A minibinder against a nematode PDZ domain-containing protein

The binder covered a surface of its target, a PDZ domain-containing protein from a nematode, made up of an exposed strand edge, a neighboring helix and loops bearing acidic side chains.

Target sequence: MPPLPADAPRPRECHIIKTYPEQEYGFNLHAEIGKRQYIGSVDPESPAETAGLKPGDRILAVNGMSIKQEPHKQVVAKIKEDPLQCYLTVIDDEGMNWYTERKLSVPTDMSVFAQMTDADEHSEREAVRTPFFK

Starting binder, 82 residues long: MSERRREIIRRIRQLIRRIRRALEEMEYFRSGRYYYVHFIDEDDEDINDLESGGNSEGYEKLRRRLMRYIRQLISLIAELLR

Modelled complex:
Amino acid sequence: MPPLPADAPRPRECHIIKTYPEQEYGFNLHAEIGKRQYIGSVDPESPAETAGLKPGDRILAVNGMSIKQEPHKQVVAKIKEDPLQCYLTVIDDEGMNWYTERKLSVPTDMSVFAQMTDADEHSEREAVRTPFFK
Amino acid sequence: MSERRREIIRRIRQLIRRIRRALEEMEYFRSGRYYYVHFIDEDDEDINDLESGGNSEGYEKLRRRLMRYIRQLISLIAELLR
């Protein structure tokens, strides 16, 4: 993957935790034409809201595994794997559009962004004189 | 307070949340957009109009699910009042 510029939007990892199995996560999955799997609603005061999940968040990975090419049924199965928790890697709509407009794939490996932070400090000092974008 | 009564109240609260969710999704389906919804906290099958080519059956499926929840809610309230 080519190096990303310093201003590339970063995905977030939301760790959604139930305190008992019958508790509800408090979110719904949506998809529509032209918009793959995303969060439709987030119940107030729910585990999903506490974890920072927002309506409209685009789902990139479940439990550390990319869902880019997965059918909806498989995504649901991954979310339900552990009855007490799941990890969602998400990006908001604006962040997803940033990658789409530039014909880039959003990274789902969060270590890319940790390494990018270190490289960004070095590359950003040089990039200020020669930006990658217009 | 009896454990049975507390359990009925918990189930009533769950149904109210599910009814609210269904009503919200029916608004979205009323717009006529093709889409998919899965209620992650429920054991019901998803509603998927994307693969049906816009067959608009999602609204009707959701309406039937809503009516089922309402009937269940009425039954639980009746049980609570006995």
């Amino acid at each position: 993957m080519p190096p990303l510029p310093a201003d590339a939007p970063r995905p977030r990892e939301c760790h959604i935790i139930k305190t008992y199995p019958e508790q509800e996560y408090g979110f719904n999955l949506h998809a529509e034409i032209g918009k793959r799997q995303y969060i439709g609603s987030v119940d107030p005061e729910s585990p999903a809201e506490t974890a920072g999940l927002k309506p409209g968040d685009r789902i990139l990975a479940v439990n550390g595994m990319s869902i880019k090419q997965e059918p909806h049924k498989q995504v649901v199965a991954k979310i339900k794997e552990d009855p007490l928790q799941c990890y969602l890697t998400v990006i908001d709509d604006e962040g997803m559009n940033w990658y789409t407009e530039r014909k880039l794939s959003v990274p789902t490996d969060m270590s890319v962004f940790a390494q990018m932070t270190d490289a960004d400090e070095h590359s950003e000092r040089e990039a200020v004189r020669t930006p990658f974008f217009k | 307070m009896s454990e049975r009564r507390r359990e009925i109240i918990r189930r009533i609260r769950q149904l109210i949340r599910r009814i609210r969710r269904a009503l919200e999704e029916m608004e979205y389906f009323r717009s006529g957009r093709y889409y998919y919804v899965h209620f992650i906290d429920e054991d019901d099958e998803d509603i998927n109009d994307l693969e049906s080519g816009g067959n608009s059956e999602g609204y009707e499926k959701l309406r039937r699910r809503l009516m089922r929840y309402i009937r269940q809610l009425i039954s639980l309230i009746a049980e609570l009042l006995r």

The binder's first strand paired with the backbone of target Leu29 and Ala31, while arginines on its first helix formed salt bridges with target Glu24 and Asp43. Every structure and binding outcome here came from a computed prediction, and none was measured. Each design made replacements in the running best, initially the starting binder.

Swapping in arginine 17 to glycine, tyrosine 36 to isoleucine and histidine 38 to phenylalanine left a stronger predicted binder. Position 17 lost its salt bridge to target Glu24, and position 36 its packing on target Ala31 and His72, although the strand pairing held. Phe38 lay against target Leu29 and His72 as well as Val76, so the more hydrophobic ring may have outweighed those losses. All three replacements were carried forward.

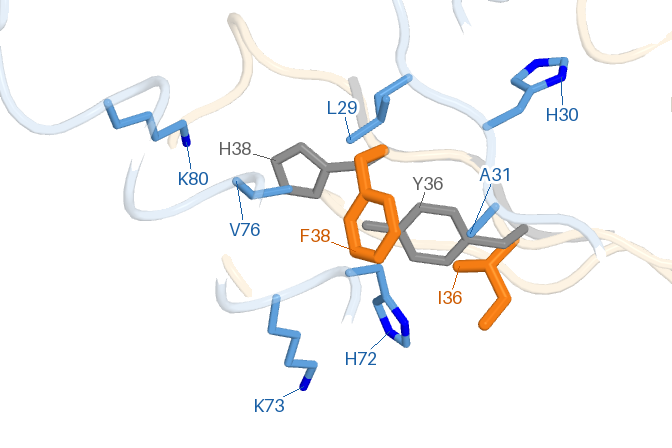
Histidine 38 to phenylalanine and tyrosine 36 to isoleucine, old side chains gray and new ones orange, with target residues including Leu29, His72 and Val76 in blue. Throughout, dashed lines are the polar contacts of just the one model drawn; a bond that most other predictions lack is treated as absent in the text.

With glutamine 14 to glutamate, arginine 21 to alanine, arginine 33 to histidine and isoleucine 40 to alanine, the binder was expected to bind far less tightly. No reliable pose emerged. The arginines had paired with target Glu24, Asp43 and Glu32, and Ile40 had nestled among target Phe27, Leu29, Val76 and Ile79, so both charge pairing and hydrophobic burial probably suffered.

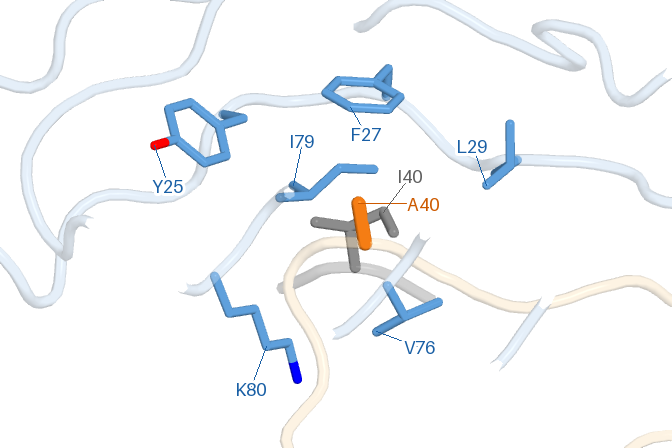
Isoleucine 40 to alanine, with target Phe27, Leu29, Val76 and Ile79.

Arginine 21 to lysine, glutamate 25 to tryptophan, isoleucine 36 to valine and phenylalanine 39 to leucine gave a far poorer predicted binder than the running best. Its placement was uncertain. Binder Glu25 had hydrogen-bonded to target Asn28 and His30, a polar patch that may not have accommodated a bulky indole.

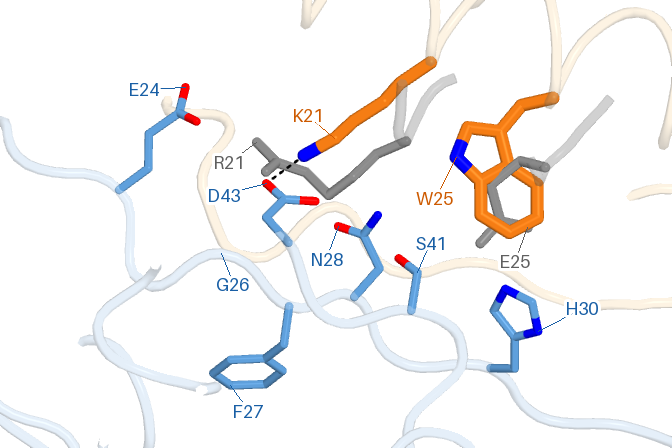
Arginine 21 to lysine and glutamate 25 to tryptophan, with target Glu24, Asn28, His30 and Asp43.

The predicted effect of arginine 10 to tryptophan, glutamine 14 to asparagine, isoleucine 36 to glycine and valine 37 to isoleucine was to weaken the interaction. Position 10 shifted from target Tyr20 to Glu22, Ile37 lost target Asn28, and binder Phe38 left target Val76. Gly36 kept the backbone hydrogen bond, but its flexibility may have loosened the strand.

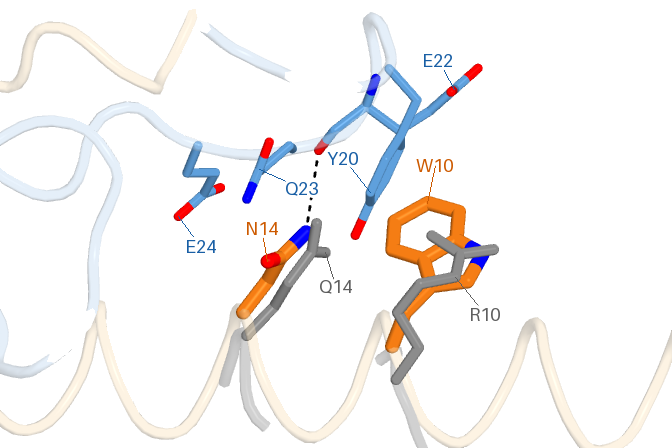
Glutamine 14 to asparagine and arginine 10 to tryptophan, with target Tyr20, Glu22 and Glu24.

Introducing arginine 21 to glutamate and glutamate 24 to valine left a much weaker predicted binder. Position 21 exchanged its salt bridges to target Glu24 and Asp43 for a hydrogen bond to His30, and Val24 lost a marginal contact with target Ser41. Other contacts along the binder's helix shifted too, suggesting that the acidic patch repelled the reversed charge.

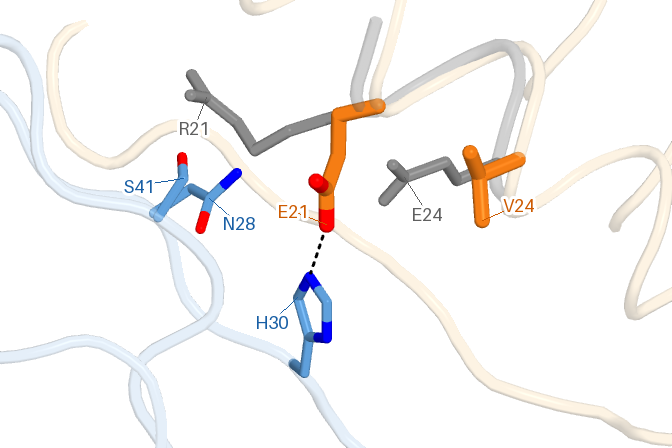
Arginine 21 to glutamate and glutamate 24 to valine, the old binder overlaid on the new pose, with target Asn28, His30 and Ser41.

With arginine 10 to histidine, phenylalanine 39 to leucine, isoleucine 40 to tyrosine and aspartate 49 to phenylalanine, binding was expected to be far looser. The complex could not be modelled with confidence. Tyrosine may have been too large and polar for the hydrophobic pocket that binder Ile40 had occupied.

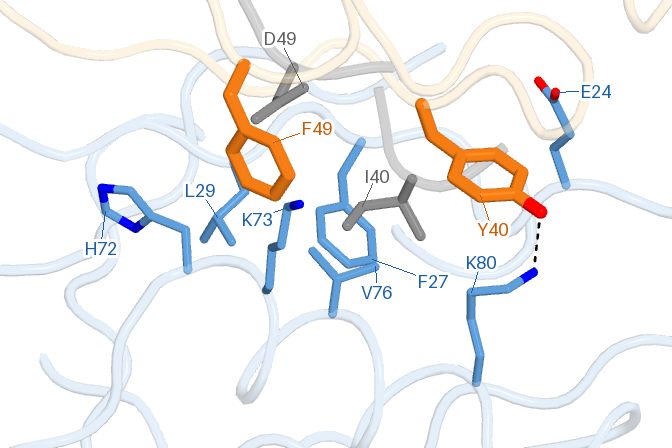
Isoleucine 40 to tyrosine and aspartate 49 to phenylalanine, with target Phe27, Leu29, Lys73 and Val76.

Tyrosine 34 to phenylalanine and phenylalanine 39 to leucine made a poorer predicted binder than the running best. Both lay in loops flanking the paired strand. Position 34 still only grazed target Glu32, whereas Leu39 barely reached target Asn28, where the flat phenylalanine ring had perhaps offered better cover.

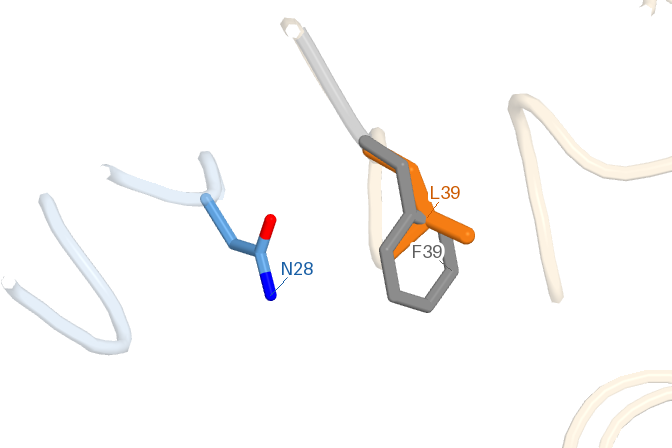
Phenylalanine 39 to leucine, with target Asn28.

Together, arginine 18 to tyrosine, arginine 20 to leucine, tyrosine 34 to lysine and phenylalanine 38 to threonine greatly weakened the modelled interaction. Without a trustworthy pose, the cause could only be inferred: tyrosine could not reproduce the salt bridge from Arg18 to target Glu24, and threonine offered much less nonpolar surface than Phe38.

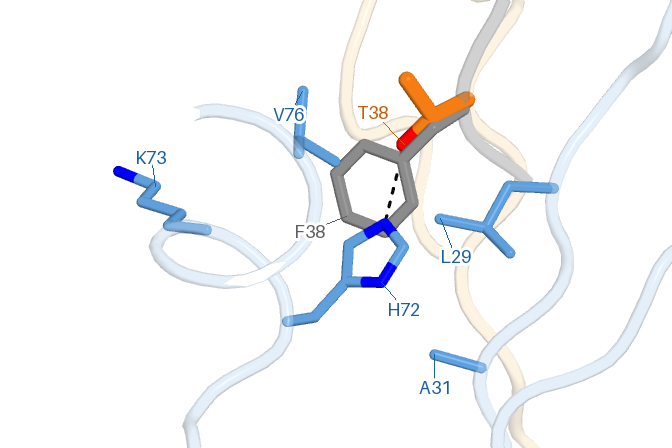
Phenylalanine 38 to threonine, with target Leu29, His72 and Val76.

Swapping in glycine 17 to lysine, tyrosine 35 to arginine and phenylalanine 38 to threonine left a far weaker predicted binder. Lys17 only brushed target Asp43, and Arg35 gained a salt bridge to target Glu32 but lost His30. Thr38 hydrogen-bonded to target His72 but no longer packed against it or Leu29. The new polar contacts apparently did not repay the lost aromatic packing.

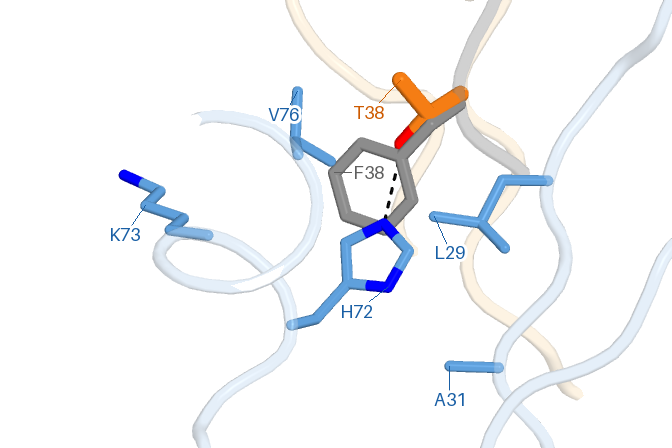
Phenylalanine 38 to threonine, with target Leu29, Ala31, His72 and Val76.

With tyrosine 28 to histidine, isoleucine 36 to leucine, phenylalanine 39 to leucine and glutamate 42 to asparagine, the binder was expected to hold much less tightly. Each position kept its contacts, and only the packing of binder Val37 on target Asn28 disappeared. The contacts did not explain so large a decline.

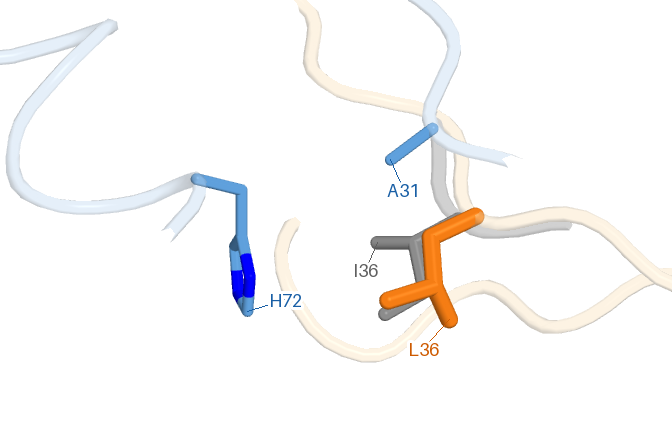
Isoleucine 36 to leucine, with target Ala31 and His72.

Glutamine 14 to asparagine and tyrosine 69 to histidine gave a better predicted binder than the running best, and both were kept. The shorter amide still hydrogen-bonded to the backbone of target Glu22 and rested on Glu24. Position 69, in the second helix, had no lasting target contact before or after, leaving the gain unexplained.

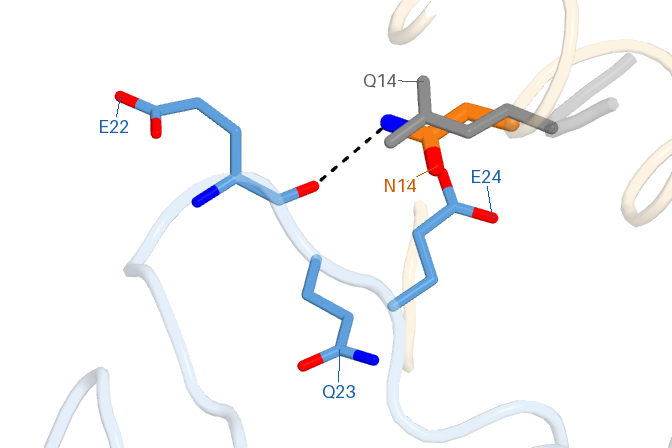
Glutamine 14 to asparagine, with target Glu22, Gln23 and Glu24.

The computed effect of arginine 6 to isoleucine, glutamate 24 to serine, tyrosine 34 to glutamate and arginine 65 to alanine was to strengthen the interaction, and all four were carried forward. Positions 6 and 65 lay outside the interface, Ser24 drew back from target Ser41, and Glu34 merely skimmed target Glu32 and Ile33. No new contact clearly accounted for the improvement.

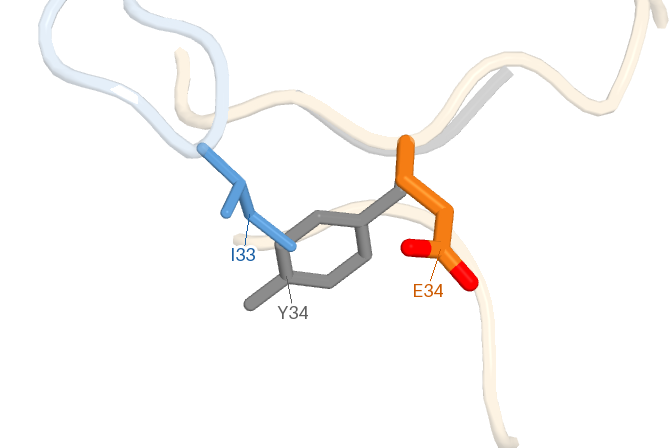
Tyrosine 34 to glutamate, with target Ile33.

Introducing arginine 10 to leucine, asparagine 14 to methionine, arginine 20 to methionine and isoleucine 36 to leucine left a much weaker predicted binder. The first helix lost its contacts with target Tyr20 and Pro44 and its hydrogen bond to Glu22. Leu36 added packing on target Ala31 and His72, apparently too little to compensate; leucine also favors strands less than isoleucine does.

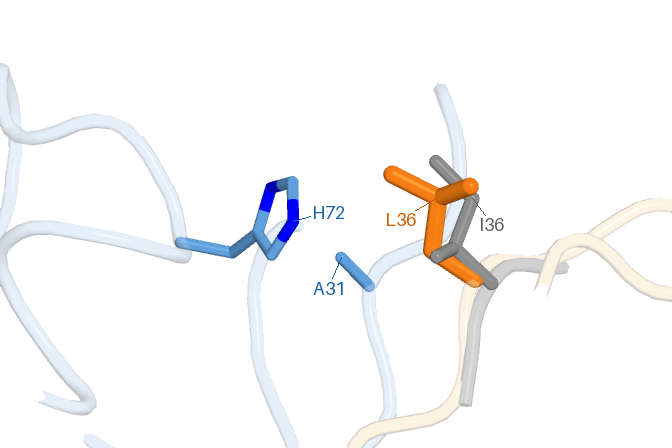
Isoleucine 36 to leucine, with target Ala31 and His72.

With isoleucine 8 to leucine and arginine 11 to alanine, the binder was expected to bind about as tightly as before. Neither helix position engaged the target steadily in either form, and the replacements were not kept.

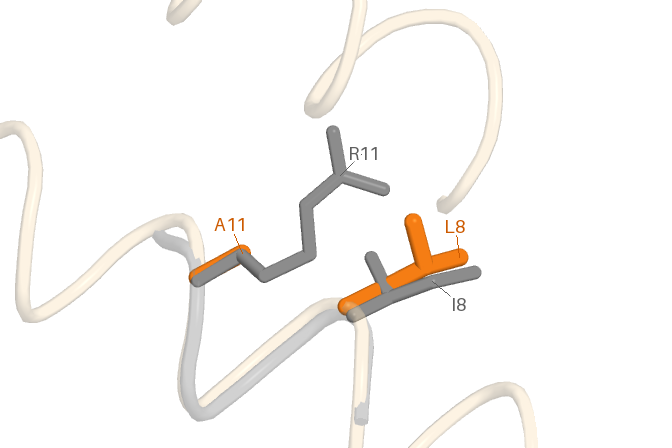
Isoleucine 8 to leucine and arginine 11 to alanine, with no target residue near enough to draw.

Arginine 30 to alanine, asparagine 48 to alanine and methionine 67 to alanine gave a design predicted to be on par with the running best, which stayed unchanged. These side chains had made no persistent target contact, probably explaining why trimming them mattered little.

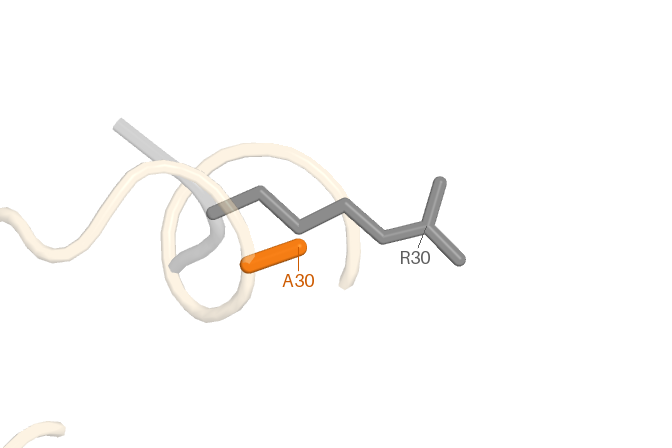
Arginine 30 to alanine, with no target residue near enough to draw.

Together, asparagine 14 to alanine, serine 24 to glycine and aspartate 41 to serine weakened the modelled interaction. Ala14 lost the hydrogen bond to target Glu22. Ser41 bonded to target Glu24 instead of the backbone of Tyr25 and Gly26, suggesting that the aspartate's grip on that loop was worth its closeness to a like charge.

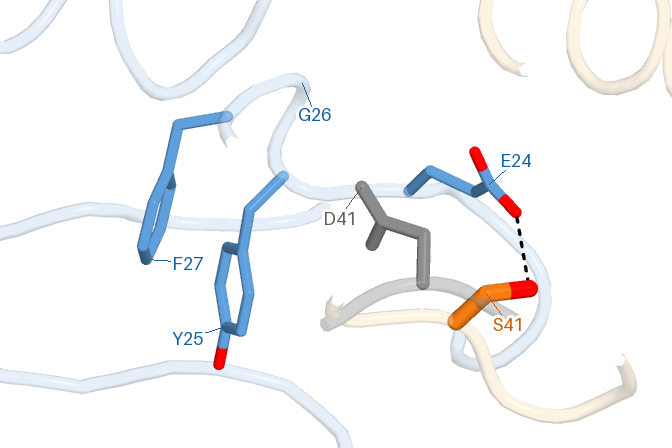
Aspartate 41 to serine, with target Glu24, Tyr25 and Gly26.

Swapping in arginine 10 to glutamine, tyrosine 35 to phenylalanine and aspartate 41 to asparagine left a weaker predicted binder. Gln10 still met target Tyr20, but Phe35 lost target Glu32. Asn41, like serine, failed to bond to the backbone of target Tyr25 and Gly26, consistent with that loop preferring a carboxylate.

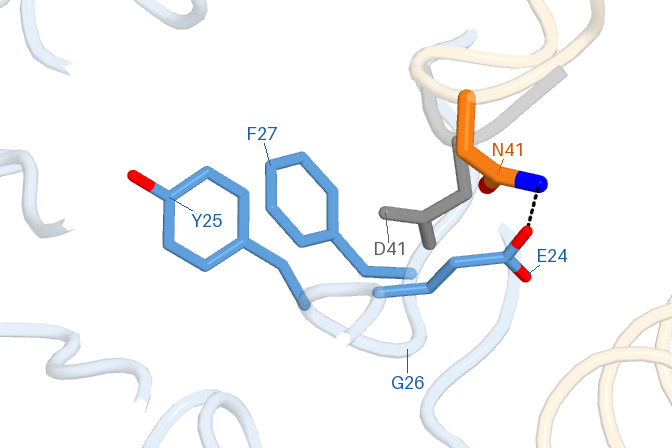
Aspartate 41 to asparagine, with target Glu24, Tyr25 and Gly26.

With arginine 18 to tyrosine, arginine 20 to threonine and isoleucine 40 to glutamine, binding was expected to be far looser. The binder's helix lost a salt bridge to target Glu24 and its packing on Pro44. Gln40 gave up the pocket of target Phe27, Leu29, Val76 and Ile79, presumably because an amide is costly to bury among nonpolar side chains.

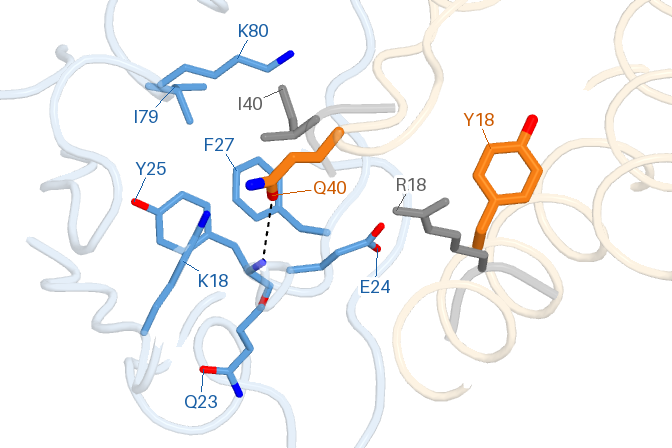
Isoleucine 40 to glutamine and arginine 18 to tyrosine, with target Glu24, Tyr25, Phe27 and Ile79.

Arginine 18 to glutamine, arginine 20 to glutamine, phenylalanine 38 to leucine and aspartate 49 to asparagine made a poorer predicted binder than the running best. Leu38 retained the ring's partners. Gln18 reduced a salt bridge with target Glu24 to a hydrogen bond, Gln20 left target Pro44, and Asn49 lost a salt bridge to target Lys73, so diminished charge pairing plausibly contributed.

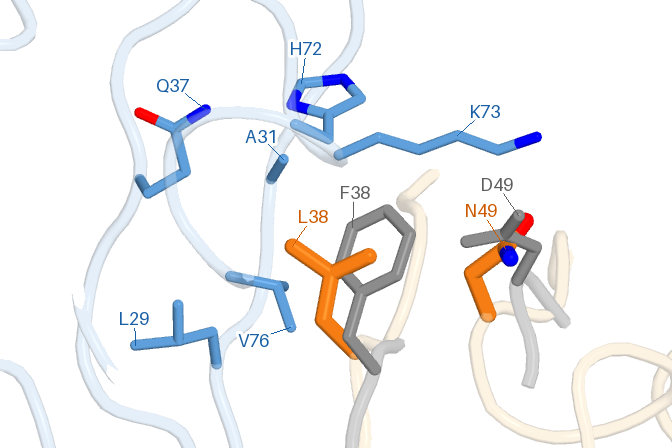
Phenylalanine 38 to leucine and aspartate 49 to asparagine, with target Leu29, His72, Lys73 and Val76.

The best design overall carried Ile6, Asn14, Gly17, Ser24, Glu34, Ile36, Phe38, Ala65 and His69. It was predicted to bind far better than the start, through a confidently modelled interface.

Final sequence: MSERRIEIIRRIRNLIGRIRRALSEMEYFRSGREYIVFFIDEDDEDINDLESGGNSEGYEKLRRALMRHIRQLISLIAELLR

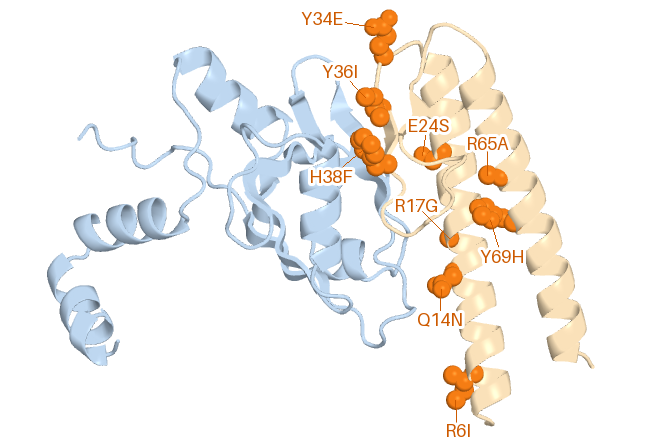
The final complex, target pale blue and binder pale orange, with side chains that differ from the start as orange spheres.

Because replacements always came in groups, preferences at single positions remained inferences. The predictions favored a binder strand paired with target Leu29 and Ala31, with isoleucine at 36, phenylalanine at 38 against target His72 and Val76, and aromatic rings at 35 and 39. Just beyond the strand, they favored Ile40 in the hydrophobic pocket and Asp41 against the backbone of target Tyr25 and Gly26.

Around that core, they favored complementary polar groups: binder Arg18 and Arg21 at the acidic patch of target Glu24 and Asp43, an amide at 14 for the backbone of target Glu22, Glu25 for target Asn28 and His30, and Asp49 for target Lys73. Binder Arg10 and Arg20 added packing on target Tyr20 and Pro44. The predictions disfavored designs that removed or reversed the charges at 18 and 21, put threonine at 38 or leucine at 36 or 39, made position 40 small, polar or bulky, or gave up the carboxylate at 41.